Reading the Blc surface: substitutions in a 71-residue minibinder

The target is the bacterial outer membrane lipoprotein Blc: MWRLAMVMALCPGWALAQEYDKARLIGDWYEVAQTPTLLEQDCHGTTAKVAAREDTRLTLKIACRKGSLTGTILPIEGVLVETATAAFGLRLIQLSELGTINLVVLWQAPDDSMAAIGGTRGEVGWVWSKTPVPDPAGLAAARQALVTSGFRASAIRPVPQ

The starting binder is this minibinder: MDIFEKLKKFVKKAKEIVKEVMKDSDSITIIPPFPAEKNELVLGFRDEKTGEVLIVKQDKKGNIKYELKRE

The predicted pose of the binder on its target:
Amino acid sequence: MWRLAMVMALCPGWALAQEYDKARLIGDWYEVAQTPTLLEQDCHGTTAKVAAREDTRLTLKIACRKGSLTGTILPIEGVLVETATAAFGLRLIQLSELGTINLVVLWQAPDDSMAAIGGTRGEVGWVWSKTPVPDPAGLAAARQALVTSGFRASAIRPVPQ
Amino acid sequence: MDIFEKLKKFVKKAKEIVKEVMKDSDSITIIPPFPAEKNELVLGFRDEKTGEVLIVKQDKKGNIKYELKRE
Repeated sequence: MWRLAMVMALCPGWALAQEYDKARLIGDWYEVAQTPTLLEQDCHGTTAKVAAREDTRLTLKIACRKGSLTGTILPIEGVLVETATAAFGLRLIQLSELGTINLVVLWQAPDDSMAAIGGTRGEVGWVWSKTPVPDPAGLAAARQALVTSGFRASAIRPVPQ
Repeated sequence: MDIFEKLKKFVKKAKEIVKEVMKDSDSITIIPPFPAEKNELVLGFRDEKTGEVLIVKQDKKGNIKYELKRE
């Protein structure tokens, strides 16, 4: 009887998922891997900045250098609205015609050094890192999280930093 | 000229094609584009009810083509 309560009370697992705090995304990130997207098809040195807003939403600012590490910056901006634990609706300011992109934080390192973020239907996959040269074990875990959620491993391309 | 104006036009045209080719669907999602050649725009749409995938491409000359397939 006590074994069932111990095993079936894997509450720590889904309690951890319920405890995800969107503040963990706030800060400056290097995008170290991505799937191809309409806007990010030749990006180098890509960074993402997430900031709090007064209205509980988050701003997202991605800076992509087109063609090389010294390329012209393409600024991509959007608003993230939390829709559930670790889930967000992204609306791009410059390309609102795409509508809402539903994102999930699929995995985040315990020390917040790296995150894997994916569209719920595979619209986009990102690996964000606090360092431009990501920890190899963390990168492997992040890539695996994307693959487990349905991304093809070959579509997750490194972003030169 | 303005990359976002070019992209807006492409997205609008792609959505018009989606409405024509995948009409009556309310389960269309944008999916990751397939790899594209330099200066090519690619956008994908999946009808989640049928499993059909529409791929819309615009080449460097501005010509738009599309392909419908089941994934």

Every structure and every change in binding described here comes from a computer model's prediction, and none of it has been measured.

Q: The first mutant is Phe4Tyr + Arg46Tyr. Phe4, on the binder's helix 1, rests against target Leu39, Leu74 and Gln94. Arg46, on strand 2, only grazes target Arg121. What happens when both become tyrosine?

A: The pair is predicted to strengthen binding, and it becomes the working design. Tyr4 keeps its predecessor's contacts, adds Leu95, and its side chain hydrogen-bonds to the backbone of target Pro75. Tyr46 now lies against Arg121. Probably an aromatic ring suits Arg121 better than a second positive charge, but the two gains cannot be separated.

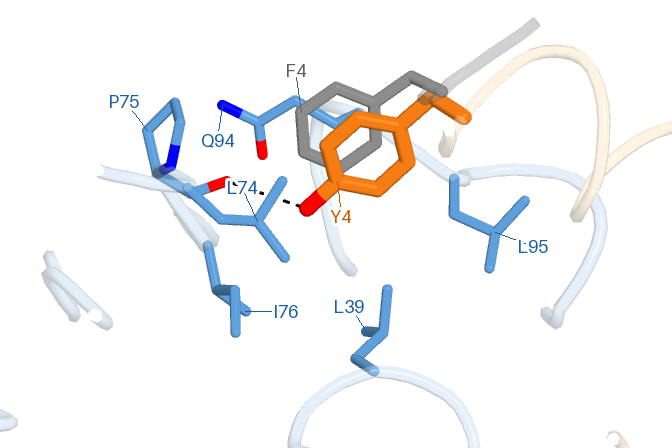
Phe4Tyr close up, old side chain gray and new one orange, with target Leu39, Leu74, Pro75, Ile76, Gln94 and Leu95 in blue. In every panel, a dashed line is a polar contact in that particular model; the discussion ignores those that don't recur across predictions.

Q: Pro33 sits in the loop after strand 1, against target Thr37. What does Pro33Gly do?

A: This mutant ranks better and becomes the working design. Gly33 pairs backbone to backbone with target Glu123, and neighboring Pro32 does the same with target Leu38. A likely reason is that glycine has the backbone N-H that proline lacks, and is more flexible.

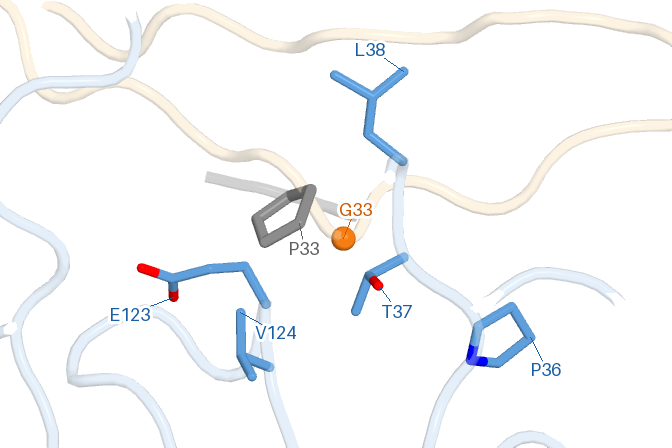
Pro33Gly close up, with target Pro36, Thr37, Leu38, Glu123 and Val124.

Q: Next comes Ile3Val + Phe10His + Pro32Leu. On helix 1, Ile3 brushes target Leu74 and Phe10 covers target Leu38. In the loop, Pro32 touches Glu123 and shares a backbone hydrogen bond with Leu38. Can the three changes be absorbed?

A: The calculation strongly disfavors them, so the working design stays. Val3 does settle on Leu74, and Leu32 reaches Leu38, Leu98 and Glu123, but His10 holds nothing steadily and the backbone bonds of residues 32 and 33 are lost. Polar histidine is probably a poor match for greasy Leu38, though the blame may be shared.

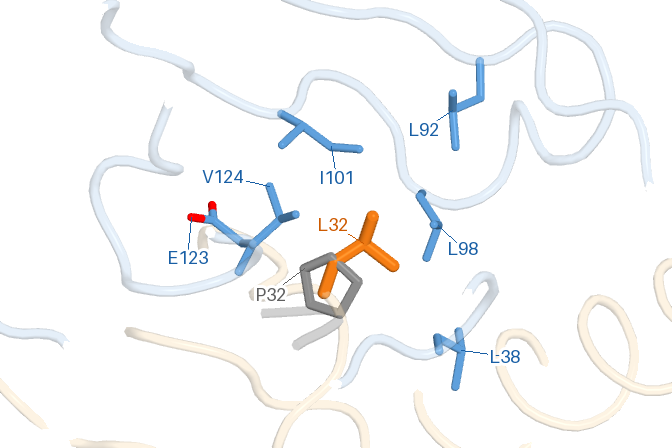
Pro32Leu close up, with target Leu38, Leu92, Leu98, Ile101, Glu123 and Val124.

Q: Ile3Glu + Ile31Ala changes two residues with light contacts: Ile3 at target Leu74, and Ile31, on strand 1, at target Glu123. Does either need to be greasy?

A: The mutant ranks worse and is dropped. Both new side chains actually sit closer to those same target residues, while Leu7 loses Leu39. An acid against a leucine is an unfavorable match, which may be part of the cost.

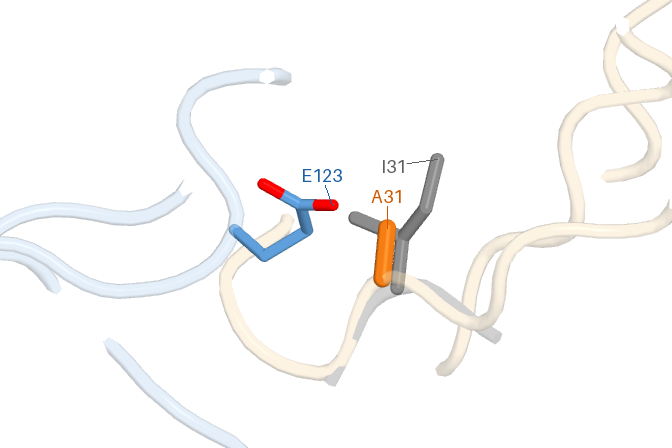
Ile31Ala close up, with target Glu123.

Q: Lys8, on helix 1, lies along target Leu95 and Glu97. What if the positive charge is kept but the side chain changed, as in Lys8Arg?

A: The calculation puts it about level with the working design, which is kept. Arg8 holds both contacts and adds a side-chain hydrogen bond to the backbone of Gln94. Since the charge is unchanged, a small effect is unsurprising.

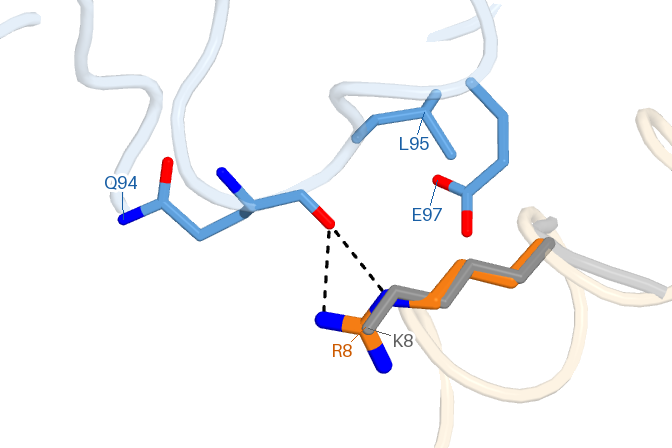
Lys8Arg close up, with target Gln94, Leu95 and Glu97.

Q: Lys8Ile + Pro35Glu + Tyr46Gln removes a charge beside Leu95 and Glu97, adds one in the loop where Pro35 barely reaches target Arg152, and takes the ring off Arg121. What is the net result?

A: There is no real change, and the working design stays. Ile8 still covers Leu95 and Glu97, and Glu35 forms a salt bridge with target Arg157, while Gln46 only skims Arg121 and Gly33 loses its bond to Glu123. Gains and losses may be offsetting each other.

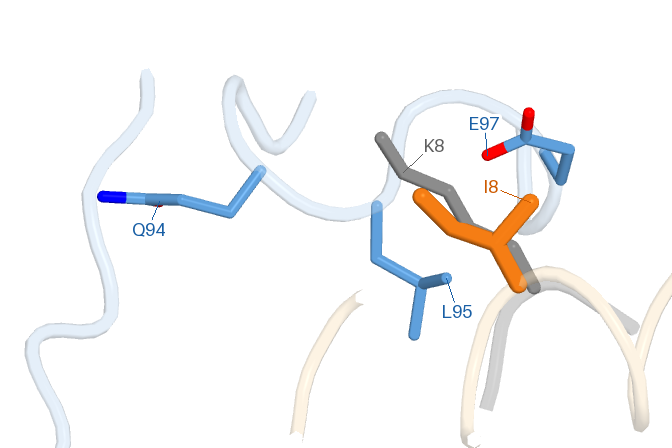
Lys8Ile close up, with target Gln94, Leu95 and Glu97.

Q: Ile30, on strand 1, packs against target Leu98, and Glu40, in the loop before strand 2, grazes target Gln41. How does Ile30Asn + Glu40Gly fare?

A: It scores below the working design and is set aside. Gly40's backbone hydrogen-bonds to Gln41, but Asn30 finds no lasting partner and the backbone bonds at Pro32 and Gly33 disappear. A polar side chain probably gains little beside Leu98.

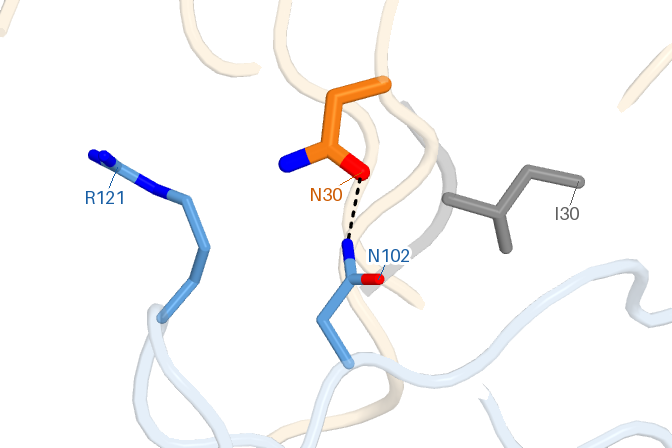
Ile30Asn close up, the old binder laid onto the new pose, with target Asn102 and Arg121.

Q: Lys15, late in helix 1, hydrogen-bonds through its side chain to the backbone of target Glu97. Pro32 still holds Leu38 and Glu123. What does Lys15Ser + Pro32Leu do?

A: It is predicted to weaken binding severely, and the working design is unchanged. Leu32 gains contacts with Thr37, Leu98 and Ile101 and makes backbone bonds to Leu38 and Glu123, yet Ser15 touches nothing steadily. Serine is probably too short to replace lysine here; the added contacts at Leu32 do not explain the drop.

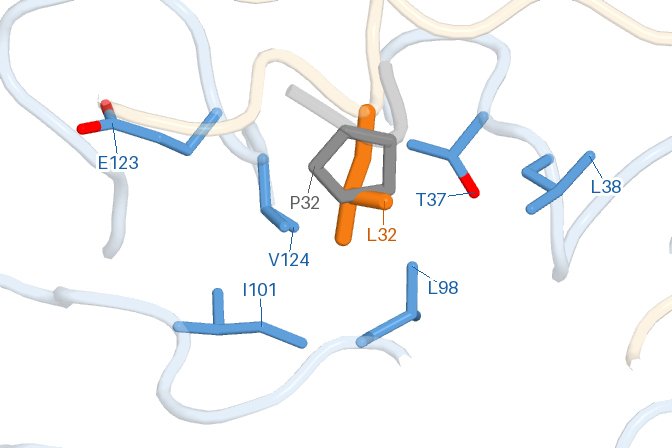
Pro32Leu close up, with target Thr37, Leu38, Leu98, Ile101, Glu123 and Val124.

Q: Met1Gln + Lys8Ile + Lys15Ala alters a free chain end and two helix lysines, one along Leu95 and Glu97, the other bonded to the backbone of Glu97. Does the helix hold its place?

A: No: the binder shifts, and the mutant ranks far worse and is rejected. Ile8 loses its contacts, Ala15 touches Leu98, and Tyr4 gives up Leu39, Gln94 and the bond to Pro75. Losing two positive charges near Glu97 may loosen the helix, though the changes came as a set.

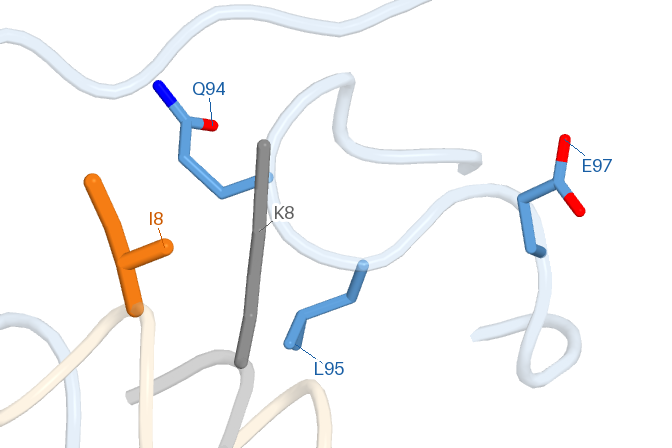
Lys8Ile close up, with target Gln94, Leu95 and Glu97.

Q: Lys8Arg returns, now with Glu40Gln, beside target Gln41. Does the company matter?

A: Hardly: the calculation sees no clear difference, and the working design stays. Arg8 again bonds to the backbone of Gln94, and Gln40 grazes Gln41 just as Glu40 did, so little has changed at either site.

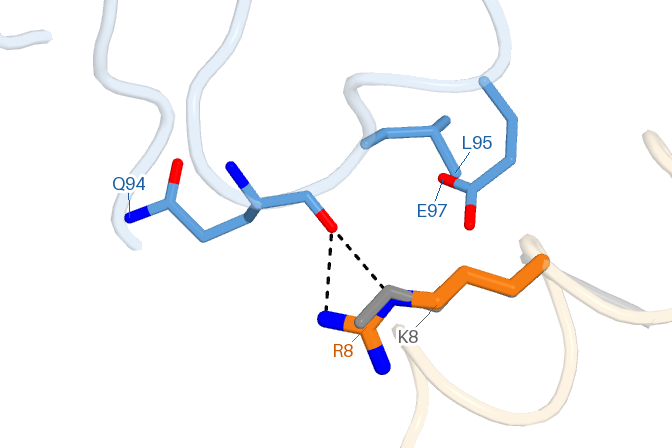
Lys8Arg close up, with target Gln94, Leu95 and Glu97.

Q: Ile30Ala + Glu48Tyr trims the side chain on Leu98 and removes Glu48, a loop residue in a salt bridge with target Arg121. What is the price?

A: Almost none is predicted; the mutant ranks level and is not carried forward. Ala30 still touches Leu98 and pairs through its backbone with Thr100, while Tyr48 makes no steady contact and Lys15 loses its bond. Ala30's new backbone bond may help make up for the losses.

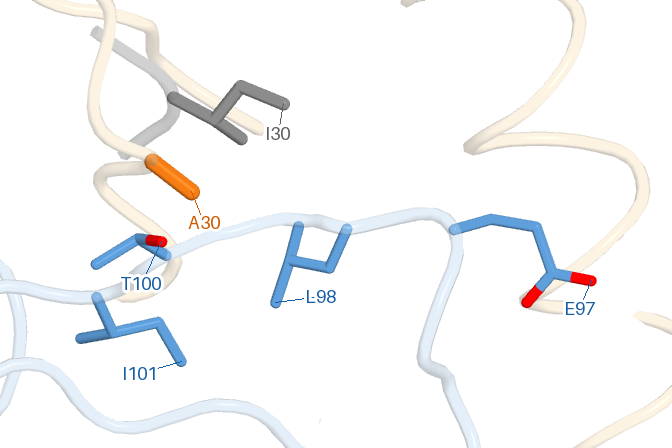
Ile30Ala close up, with target Glu97, Leu98, Thr100 and Ile101.

Q: Now position 30 grows instead, in Lys8Ser + Ile30Trp, starting from the same contacts with Leu95, Glu97 and Leu98. Is more surface better?

A: Not by this prediction: the mutant is far worse, and the working design remains. Trp30 covers Leu98, Ile101 and Glu123, and Ser8 hydrogen-bonds to Glu97, but the backbone bonds of Pro32 and Gly33 are lost. The bulk of tryptophan may push the nearby loop away.

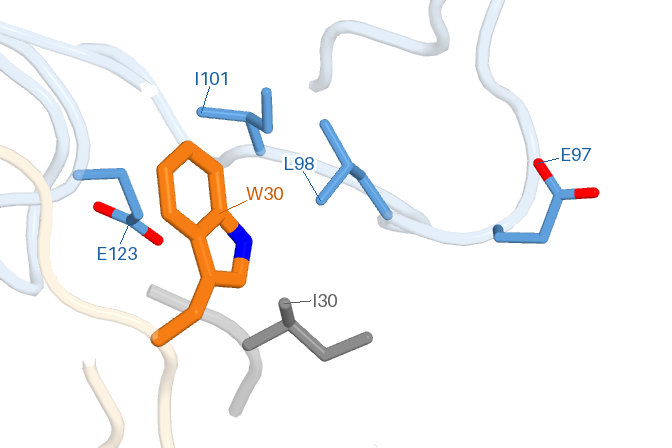
Ile30Trp close up, with target Glu97, Leu98, Ile101 and Glu123.

Q: Lys8Asn + Pro35Lys + Leu43Phe touches the helix, the loop and strand 2, where Leu43 packs on target Leu98. How do they combine?

A: Badly, with a large predicted loss, and they are dropped. Asn8's side chain bonds to the backbone of Gln94, Ser96 and Glu97, and Phe43 adds Leu38, but Lys35 finds no partner, and Leu7, Phe10 and Val11 each lose a leucine contact. The larger ring at 43 may disturb that greasy packing.

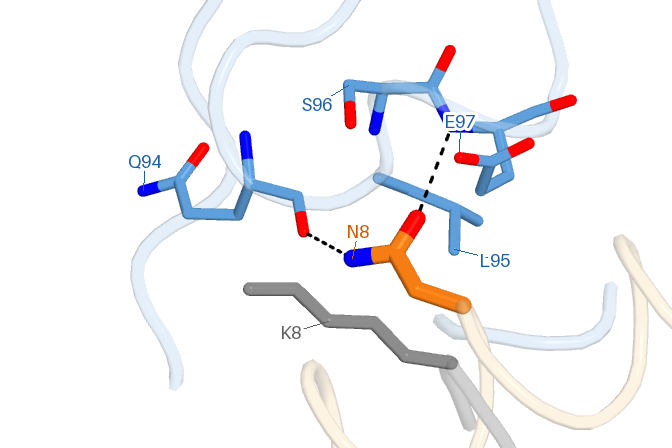
Lys8Asn close up, with target Gln94, Leu95, Ser96 and Glu97.

Q: Tyr4Phe + Glu48Asp removes one hydroxyl from the ring over Leu39, Leu74, Gln94 and Leu95, and shortens the acid bridged to Arg121. Are such small cuts noticed?

A: Yes, the pair is expected to hurt, and the working design stands. Phe4 loses Leu95 and the bond to Pro75, and Asp48 only grazes Arg121. Phenylalanine has no hydroxyl with which to make that bond, a plausible part of the loss.

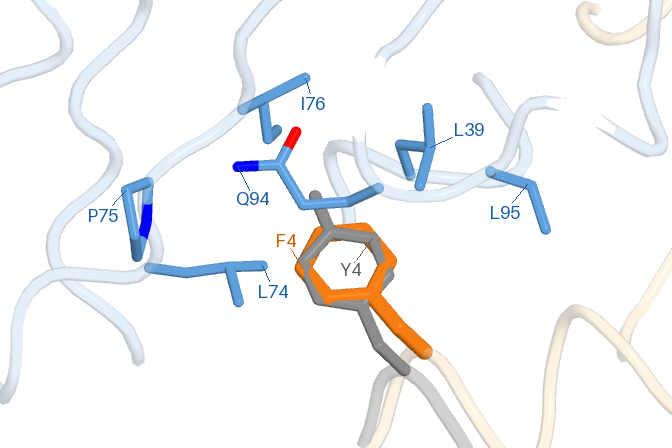
Tyr4Phe close up, with target Leu39, Leu74, Pro75, Ile76, Gln94 and Leu95.

Q: Ile30Arg + Pro35Tyr puts a charge where Ile30 meets Leu98 and a ring where Pro35 skims Arg152. Does the target accept them?

A: The calculation disfavors the mutant heavily, and it goes no further. The binder shifts: Arg30 turns to Glu123 and leaves Leu98, Tyr35 packs on Pro36, and the backbone bonds of Pro32 and Gly33 break. A charged side chain is probably a poor substitute for isoleucine beside Leu98.

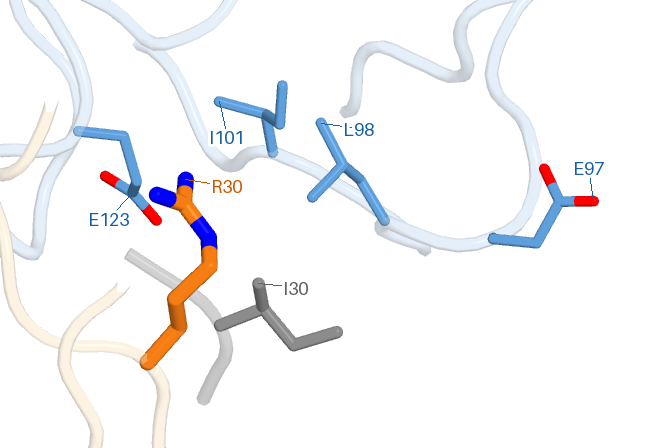
Ile30Arg close up, with target Glu97, Leu98, Ile101 and Glu123.

Q: Lys8Arg + Phe34Tyr + Pro35Glu works on the helix contact with Leu95 and Glu97 and on two loop residues, Phe34 with no steady contact and Pro35 near Arg152. What do they do together?

A: The trio ranks better and becomes the working design. Arg8 bonds to the backbone of Gln94, Glu35 forms a salt bridge with Arg157, and Tyr34 brushes Pro36, although Leu7, Val11 and Gly33 each lose a contact. Opposite charges meeting at Arg157 may contribute, but no single change can claim the gain.

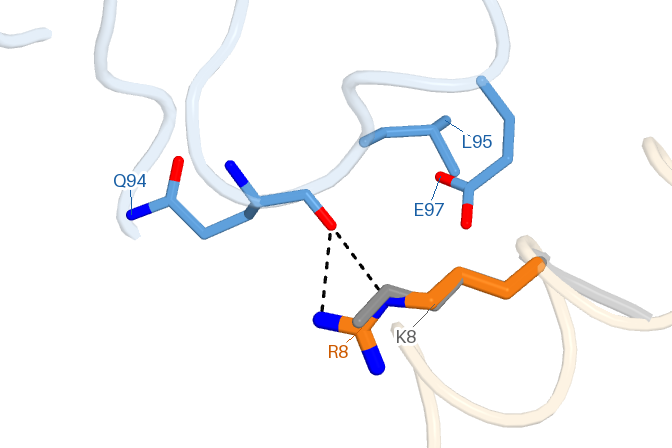
Lys8Arg close up, with target Gln94, Leu95 and Glu97.

Q: Lys12, on helix 1, grazes Glu97, and Gly33 lightly touches Pro36, Thr37, Gly122 and Glu123. What follows from Lys12Arg + Gly33Pro?

A: The mutant ranks worse, so the working design is kept. Arg12 gains a salt bridge with Glu97, yet Pro33 keeps only a brush with Pro36, and Pro32 loses its backbone bond to Leu38. Proline's rigidity may disturb the loop.

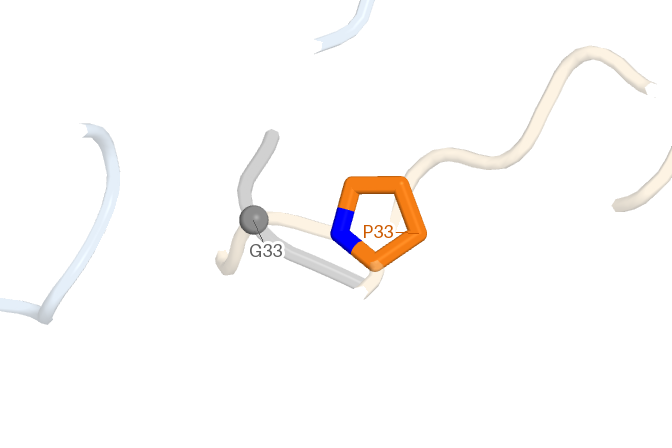
Gly33Pro close up, the old binder laid onto the new pose, with no target residue near enough to be drawn.

Q: Tyr4Trp + Leu7Ile + Arg8Asp rebuilds one face of helix 1: Tyr4 over Leu39, Leu74, Gln94, Leu95 and Pro75, Leu7 on Leu38 and Leu95, Arg8 on Gln94, Leu95 and Glu97. Does it still fit?

A: It scores far below the working design and is discarded. Trp4 keeps the bond to Pro75 and reaches Ile76 but leaves Leu39; Ile7 keeps its contacts; Asp8 retains only Glu97. Two negative charges facing each other there are a likely cost.

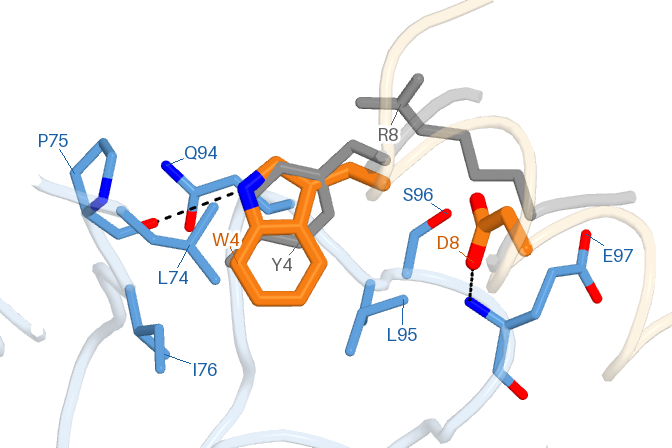
Tyr4Trp and Arg8Asp close up, with target Leu74, Pro75, Ile76, Gln94, Leu95, Ser96 and Glu97.

Q: What does Gly33Pro do by itself, at the loop position touching Pro36, Thr37, Gly122 and Glu123?

A: Alone, it is predicted to weaken binding greatly, and the working design stays. Pro33 packs on Thr37, but Pro32 loses its bond to Leu38 and Glu35 its salt bridge with Arg157. Again, a stiffer loop is the likely reason.

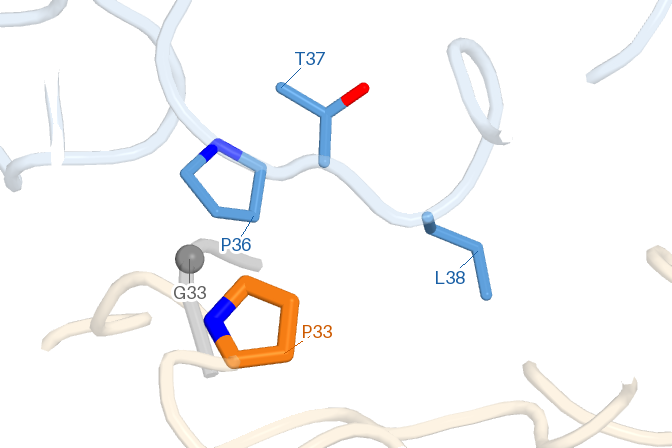
Gly33Pro close up, the old binder laid onto the new pose, with target Pro36, Thr37 and Leu38.

The best design overall carries Phe4Tyr, Lys8Arg, Pro33Gly, Phe34Tyr, Pro35Glu and Arg46Tyr, and is predicted to bind far better than the start: MDIYEKLRKFVKKAKEIVKEVMKDSDSITIIPGYEAEKNELVLGFYDEKTGEVLIVKQDKKGNIKYELKRE

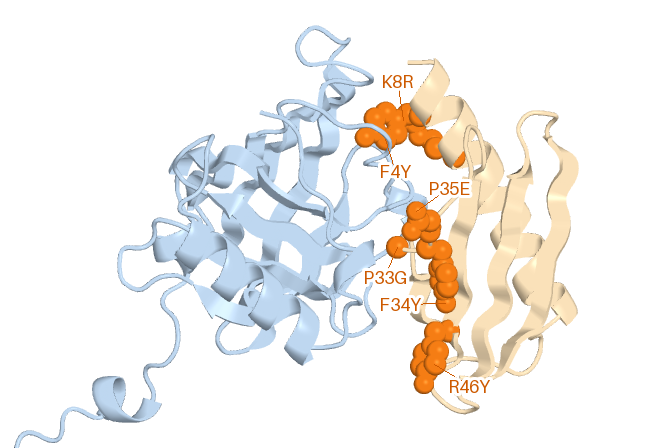
The whole final complex, target pale blue and binder pale orange, with the side chains that differ from the start as orange spheres.

What does this target want from a binder? The predictions favor a helix whose greasy face, Leu7, Phe10 and Val11, covers target Leu38, Leu95 and Leu98, with Leu41 and Leu43 of strand 2 adding to it. At position 4 they favor tyrosine; phenylalanine and tryptophan both came with losses, though never alone. At position 8, facing Glu97, arginine or lysine is the safe choice. Isoleucine was tolerated once, and aspartate, serine and asparagine appeared only in poor combinations. Lys15 bonds to the backbone of Glu97, but one mutant lost that bond at no overall cost.

The clearest lesson is position 33, where glycine is favored over proline in tests of that change alone, in both directions. Beside it, Pro32 is best left in place, since leucine came with large losses twice, always in company. Position 30 seems to want a modest greasy side chain: alanine passed, while asparagine, arginine and tryptophan accompanied losses. Glutamate at 35 can pair with Arg157, and lysine or tyrosine there came with poor results. Near Arg121, Tyr46 and Glu48 make sensible contacts, but each was replaced once without a clear penalty. Above all, avoid trading loop backbone bonds for bulk: extra contacts often failed to bring a better prediction.